Q: The target is a PAS domain-containing protein from Alphaproteobacteria.

Target sequence: MSNGDKNSTDTILDGSELTHPEHRALFEHWMAHRRGDLVPLRSSFDPLAFHRSMPRMAIIERGGSADSPSFRYRLAGTEIVRRAGRDPTGMTFEELYEGTYLETANRTYREVMASGQAHFSHRIYPTGKDAGYLYYDRLILPYSSNGSEVDQFVLLIVVIEQDAPKQQAGSFSFFGRKRNA

Starting minibinder sequence: MKYIKLKVYIDDDNYLYISDSEDVELDEDKKFTPDKKVFEKLVKKIKKRLNGRKAVVEMKSDNIYLYIEQ

Folding the sequences together gives this model.
Amino acid sequence: MSNGDKNSTDTILDGSELTHPEHRALFEHWMAHRRGDLVPLRSSFDPLAFHRSMPRMAIIERGGSADSPSFRYRLAGTEIVRRAGRDPTGMTFEELYEGTYLETANRTYREVMASGQAHFSHRIYPTGKDAGYLYYDRLILPYSSNGSEVDQFVLLIVVIEQDAPKQQAGSFSFFGRKRNA
Amino acid sequence: MKYIKLKVYIDDDNYLYISDSEDVELDEDKKFTPDKKVFEKLVKKIKKRLNGRKAVVEMKSDNIYLYIEQ
């Protein structure tokens, strides 16, 4: 439980931890559209302004209730799809993930929903064969579709380093993939 | 000619999504097969962002592609 988890994440308040320009730009846009202490409206996110980042972005939406949320992908950029090995659009976390990854994903989005704050993590995943690793940073930004509930989430990943085989192998387990049945 | 090629989607709530973005350079004699009906649906959402640039919308294999001239 208390083992050092490199995937542990911090609520961020002012963006000082964001080193990549794309993360800074997205965070600054999100901050500029906050409504006092309330998260920005989903309509304030401008995908055309961030079109170069969109392949590495996804949009998550909360279904269900705040007390019993069901998180699902609303959109996944093509690089997210390529790295995951499938298109998660329309699927819930329960349909996509299992085990500890599912539990962590649900906990993370519940925490972002409850805090209404940006969430940033340094992530390291084994890529499977050949003991390779993927190093990436992930920013999650909460939004509201209706002005009062935190029910939309915009994420952006930035790959920092990939320790992969010389030839590309397309079977990385980027999102804790459920076993195919 | 240089373009930004965007893969776009408009959902039932009229939010615009972009799932892919690519800088492309096309031959000067490239012939588009534009879809004017889809462009008319998009125009209200994108014309401020076009900033006067020319744009073409094409449908291909059930995907919507928006090309913005650079």

A: All structures and outcomes here are model predictions, so experiments might show different effects on binding.

Q: What happens with Ser19→Asn and Ser21→Leu, both in the binder's second strand?

A: The predicted effect is negative, and the starting design stays. Ser19 pairs its backbone with target Thr78, while Ser21 hydrogen-bonds to target His51 and lies against target Pro55. Leucine's side chain cannot form that bond, which may matter, but the candidate has no reliable pose and the two replacements cannot be separated.

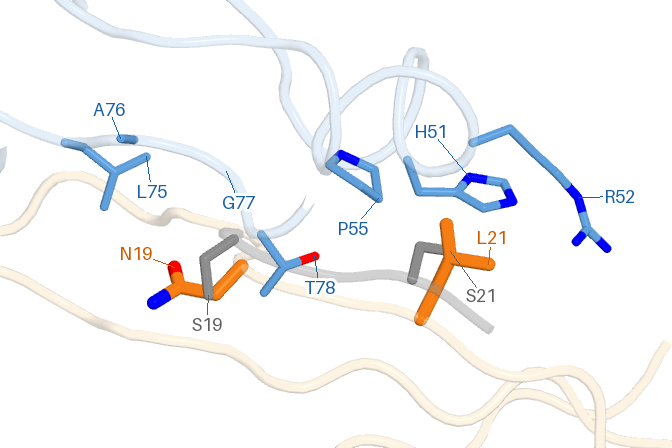
Ser19→Asn and Ser21→Leu near target His51, Pro55 and Thr78, with old side chains gray, new ones orange and target residues blue. Here and below, any dashes link polar atoms that lie close in one sampled model; only those that persist from model to model count as bonds in the text.

Q: And Ile4→Pro, in the first strand?

A: This has a strongly negative predicted effect. Ile4 rests against target His51, and with proline the placement of the binder becomes uncertain. Proline lacks a backbone amide hydrogen and fits strands poorly, so it may disturb the fold as well as that contact.

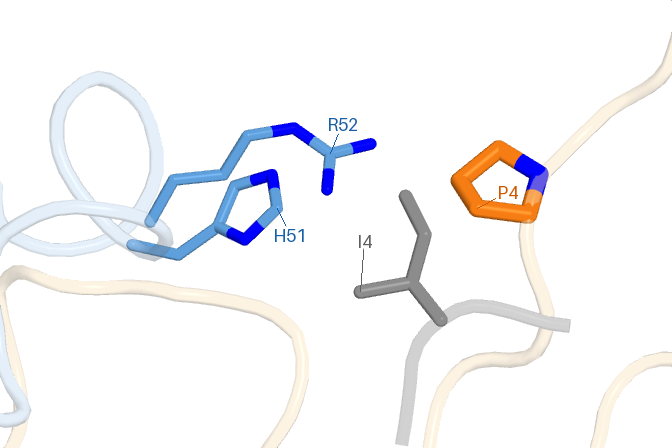
Ile4→Pro near target His51 and Arg52, with the variant laid onto the earlier design's pose.

Q: How about Asp11→Phe in the first strand, with Asp20→Ser in the second?

A: The prediction is again strongly negative. Binder Asp11 forms a salt bridge with target Arg74, and Asp20 hydrogen-bonds to target Thr78. Both carboxylates disappear, and no dependable pose remains to show which loss matters more.

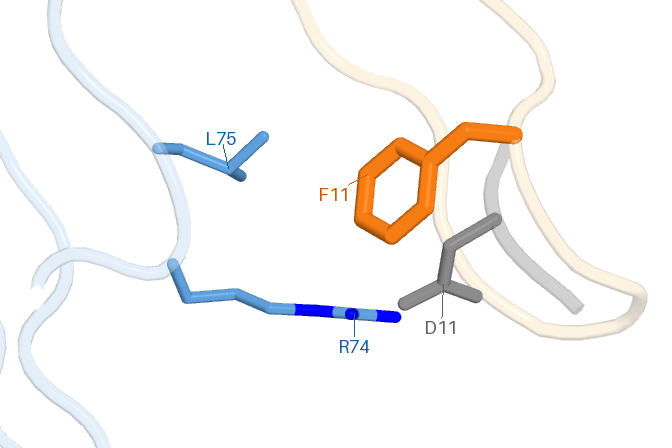
Asp11→Phe beside target Arg74 and Leu75.

Q: What do Asp11→Thr, Ile18→Val and, in the fourth strand, Ile68→Val do?

A: Their combined predicted effect is negative, so the starting design is still the best design so far. Threonine cannot keep the salt bridge to target Arg74. Ile18 sits against target Pro47, Leu48 and Met54, a hydrophobic patch that the smaller valine may fill less well, while Ile68 only grazes target Leu48. These are inferences, since the new pose is unresolved.

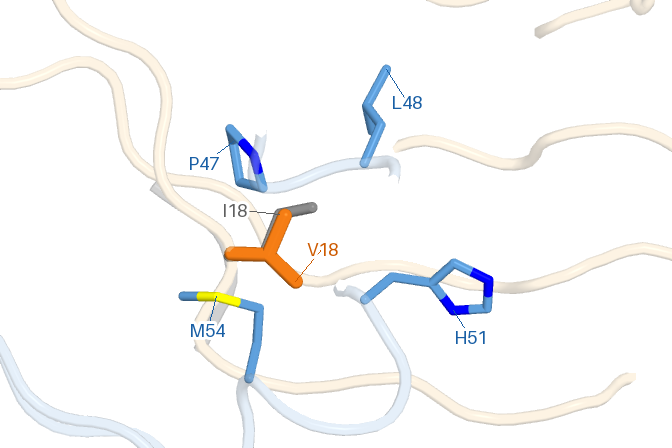
Ile18→Val among target Pro47, Leu48, His51 and Met54.

Q: What about Tyr17→Asn, in the second strand?

A: The predicted effect is positive, and this candidate becomes the best design so far. The tyrosine lies against target Ile59, Arg74 and Leu75 and hydrogen-bonds to Arg74. Asparagine keeps the Leu75 contact and bonds to target Arg42 instead, while binder Tyr9 gains a contact with Leu75. A compact polar side chain seems to suit this spot between arginines better than a bulky ring.

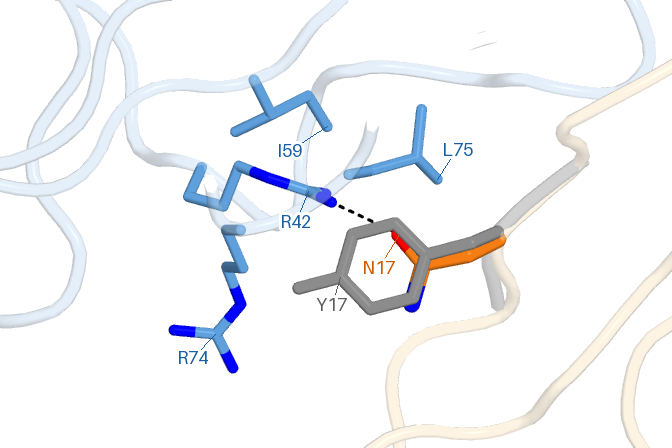
Tyr17→Asn with target Arg42, Ile59, Arg74 and Leu75.

Q: Building on that, how do Lys7→His in the first strand and Leu16→Ile in the second fare?

A: They come out negative in the prediction and are dropped. Leu16 contacts target Pro47 and Leu48, whereas isoleucine merely brushes Pro47. His7 loses the lysine's faint touch on target Thr78, and binder Tyr9 leaves target Leu75. Isoleucine branches closer to the backbone and may reach the hydrophobic patch less well, though its share is not isolated.

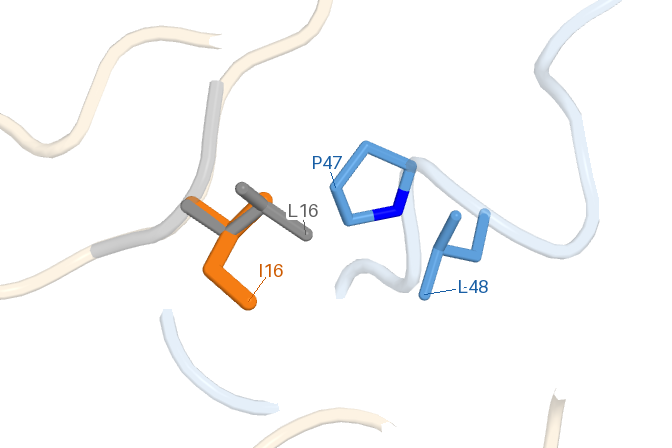
Leu16→Ile beside target Pro47 and Leu48.

Q: What follows from Leu6→Gly in the first strand, Asp13→Glu in a loop, and Ile18→Glu?

A: A large negative effect is predicted, with no trustworthy pose. Glycine removes the side chain that meets target His51, and Glu18 brings a charge to the hydrophobic patch around target Pro47, Leu48 and Met54. Either could be costly. Asp13 forms a salt bridge with target Arg74, and glutamate keeps the charge but changes its reach.

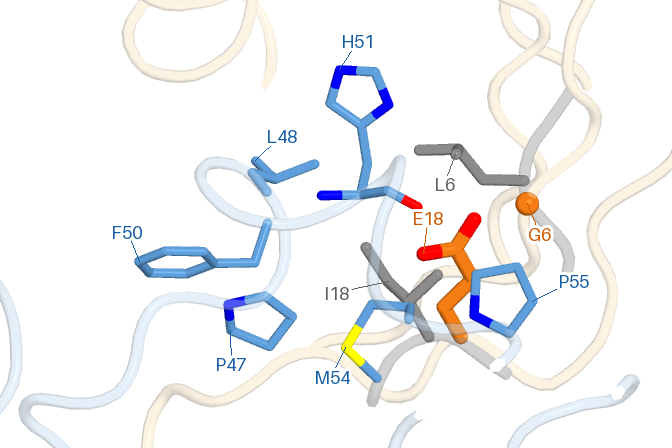
Ile18→Glu and Leu6→Gly near target Pro47, Leu48, His51 and Met54.

Q: And Ile18→Met, Asp20→Ser and Asp23→Tyr, all along the second strand?

A: Together they are strongly negative in the prediction. Methionine is still hydrophobic, but more flexible than Ile18. The other replacements remove the carboxylates that hydrogen-bond to target Thr78 and form a salt bridge with target Arg52. The binder finds no clear placement, so the cause stays open.

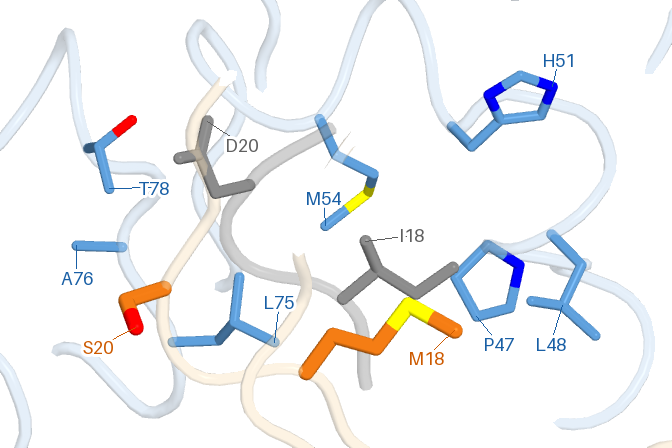
Ile18→Met and Asp20→Ser near target Pro47, Leu48, Met54 and Thr78.

Q: What about Tyr9→Glu in the first strand and Asn14→Asp in the second?

A: Here the predicted effect is positive, and both join Asn17 in the best design so far. Tyr9 touches target Leu75 and hydrogen-bonds to the backbone of target Arg74, whereas Glu9 has no lasting target contact. Position 14 has none before or after, and binder Arg49 loses some contact with target Asp46. Extra negative charge might suit the target's arginines, but the contacts do not explain the gain.

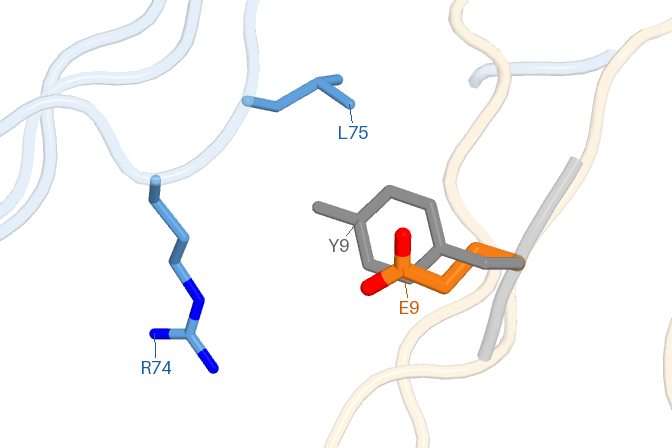
Tyr9→Glu near target Arg74 and Leu75.

Q: How does Ser21→Tyr do alongside Lys31→Glu in a loop and Lys37→Glu in the helix?

A: The predicted effect is large and negative. Tyr21 lies against target His51, Arg52 and Pro55 but lacks serine's hydrogen bond to His51. Elsewhere, binder Tyr15 loses contact with target Arg74, and binder Asp13 comes close to the like-charged target Glu61. The ring may shift the binder, although the two charge reversals, both away from the interface, could contribute.

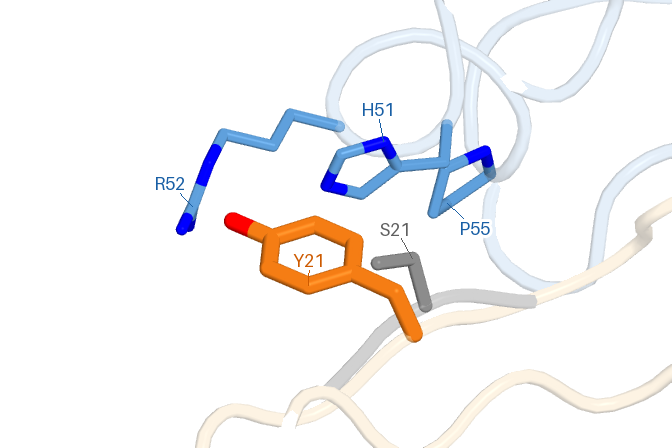
Ser21→Tyr with target His51, Arg52 and Pro55.

Q: What does Arg49→Asp, in the helix, do alone?

A: Its predicted effect is negative. Arg49 forms a salt bridge with target Asp46 and touches target Leu48. Aspartate keeps the Leu48 contact but sets one negative charge beside another, so attraction probably turns into repulsion.

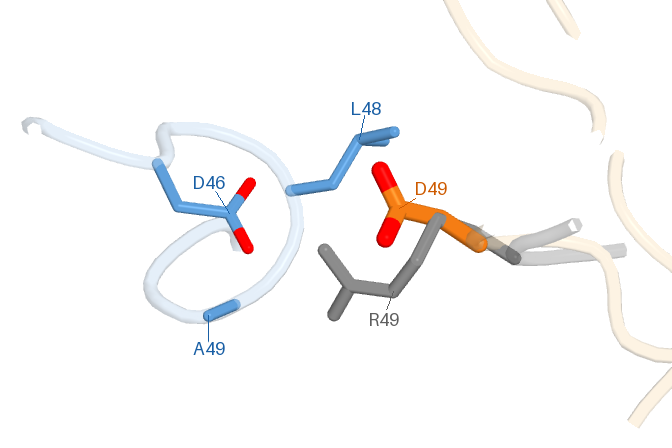
Arg49→Asp beside target Asp46, Leu48 and Ala49.

Q: And the loop replacements Lys30→Ile and Lys31→Val?

A: The prediction is negative, and the lysines stay. Neither position holds a persistent target contact before or after, so the interface offers no explanation. Hydrophobic side chains may simply suit this loop less well.

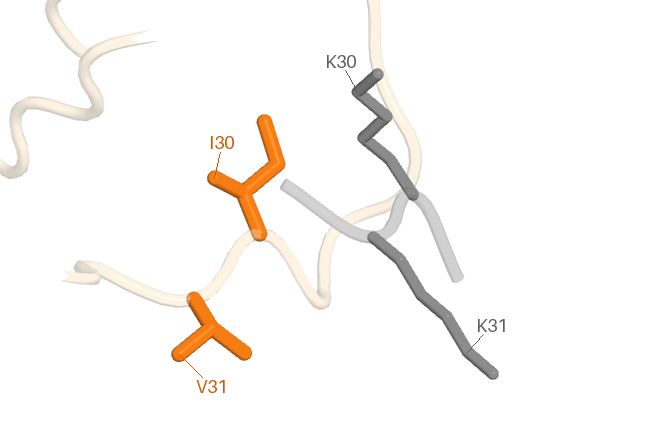
Lys30→Ile and Lys31→Val, with the old binder laid onto the new pose and no target residue close enough to draw.

Q: What if Ser21→Tyr comes with Ile10→Val in the first strand and Asp35→Ser in a loop?

A: This combination also has a strongly negative predicted effect. Positions 10 and 35 make no regular target contact. Once more the hydrogen bond to target His51 goes, binder Tyr15 leaves target Arg74, and binder Asp13 approaches target Glu61. The same pattern with different companions points to Tyr21, without proving it responsible.

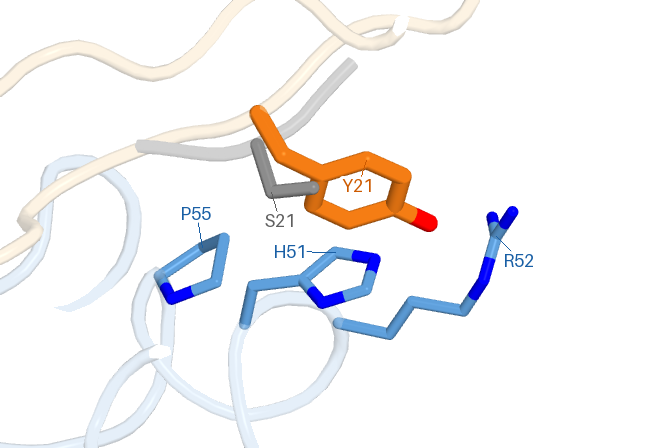
Ser21→Tyr near target His51, Arg52 and Pro55.

Q: How about Asp20→Met by itself?

A: That one replacement is enough for a large negative predicted effect. Methionine still touches target Thr78 but loses aspartate's hydrogen bond to it. Binder Ser21 gains a bond to the backbone of target His51, which evidently does not compensate. Position 20 appears to need a polar bond, beyond mere contact.

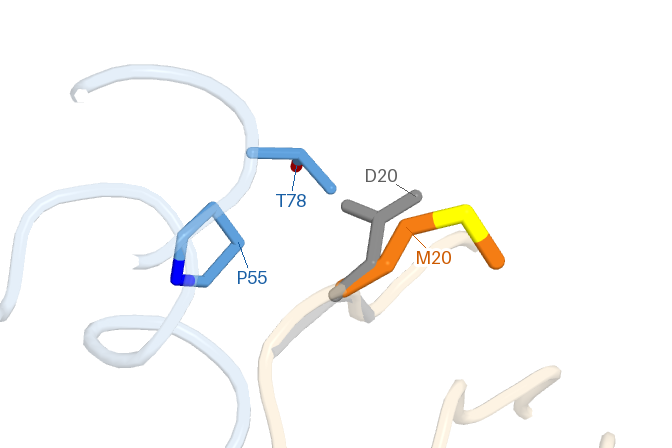
Asp20→Met beside target Pro55 and Thr78.

Q: What comes of Leu6→Arg, Asn17→Ser and Ile18→Tyr?

A: The predicted outcome is strongly negative, and the pose is uncertain. Arginine puts a charge where Leu6 meets target His51, serine may be too short for Asn17's bond to target Arg42, and tyrosine may crowd the patch at target Pro47, Leu48 and Met54. None can be singled out.

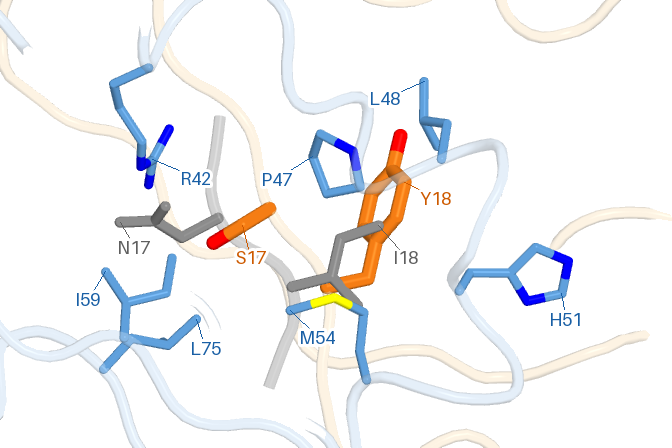
Ile18→Tyr and Asn17→Ser near target Arg42, Pro47, Leu48, Met54 and Leu75, with the variant laid onto the earlier design's pose.

Q: And Glu9→Ser, with Thr33→Ser in a loop and Val56→Lys in the third strand?

A: A positive effect is predicted, and all three enter the best design so far. None of these positions contacts the target consistently before or after, and binder Leu16 loses its contact with target Pro47, so the contacts leave the improvement unexplained. It does suggest that position 9 needs no negative charge.

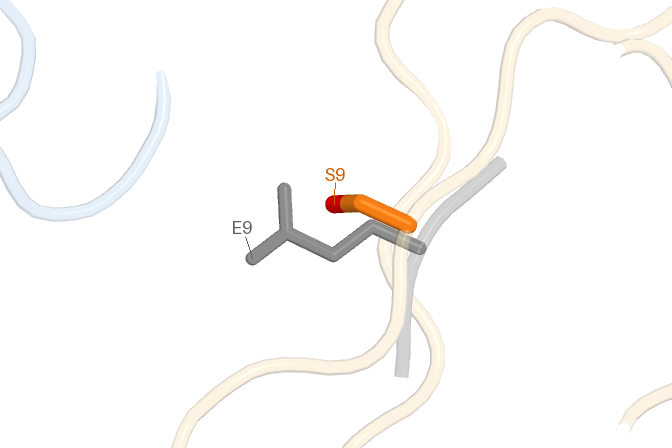
Glu9→Ser, with no target residue close enough to draw.

Q: What about Ser19→Lys, with Ser61→Gly in a loop?

A: For this pair the predicted effect is positive, and both are carried forward. Lys19 preserves the backbone hydrogen bonds to target Thr78 and adds contact with target Leu75, plausibly through the long hydrocarbon part of its side chain. Position 61 stays off the interface, but glycine could ease the loop, so the credit cannot be assigned.

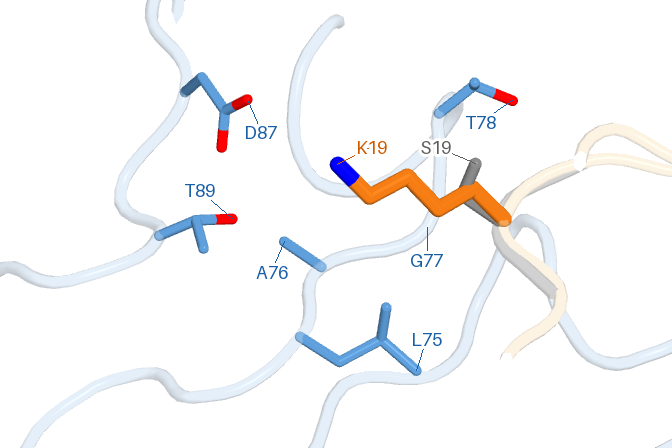
Ser19→Lys near target Leu75, Thr78, Asp87 and Thr89.

Q: How does Asp20→Glu fare?

A: It is strongly negative in the prediction and is not kept. Glutamate retains the charge and still touches target Thr78, yet the hydrogen bond is lost, even as binder Leu16 regains target Pro47. Taken with the methionine result, this suggests that aspartate's shorter reach positions the bond, and that charge alone is insufficient.

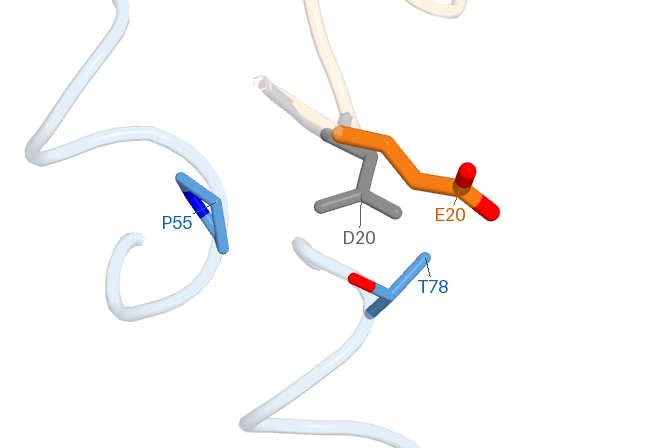
Asp20→Glu beside target Pro55 and Thr78.

Q: Which design is best overall?

A: It is the one carrying Tyr9→Ser, Asn14→Asp, Tyr17→Asn, Ser19→Lys, Thr33→Ser, Val56→Lys and Ser61→Gly. Its predicted improvement over the start is large, and its interface is modelled with confidence.

Final sequence: MKYIKLKVSIDDDDYLNIKDSEDVELDEDKKFSPDKKVFEKLVKKIKKRLNGRKAKVEMKGDNIYLYIEQ

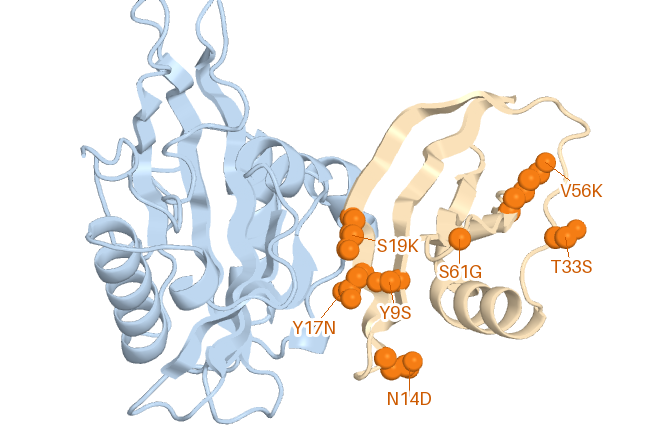
The final complex, with the target pale blue, the binder pale orange and side chains that differ from the start as orange spheres.

Q: What does this target want from a binder?

A: The predictions favor a second strand that pairs its backbone with target Thr78 at position 19, where lysine can also reach target Leu75. Around it they favor short polar side chains: Asn17 for target Arg42, Asp20 for target Thr78 and Ser21 for target His51. Asn17 and Asp20 have the clearest support, from single replacements.

The favored design also covers the target's Pro47, Leu48, His51 and Met54 surface with the aliphatic Ile4, Leu6, Leu16, Ile18 and Ile46, and rests Tyr15 against target Arg42 and Ser43. Its charges are complementary, with Asp11 and Asp13 facing target Arg74, Asp23 facing target Arg52, and Arg49 facing target Asp46.

The predictions disfavor proline at position 4, longer side chains at 20 and a negative charge at 49. On weaker evidence from combined replacements, they also argue against bulk at 21, exchanging Ile18, removing the charge at 11 and making loop positions 30 and 31 hydrophobic.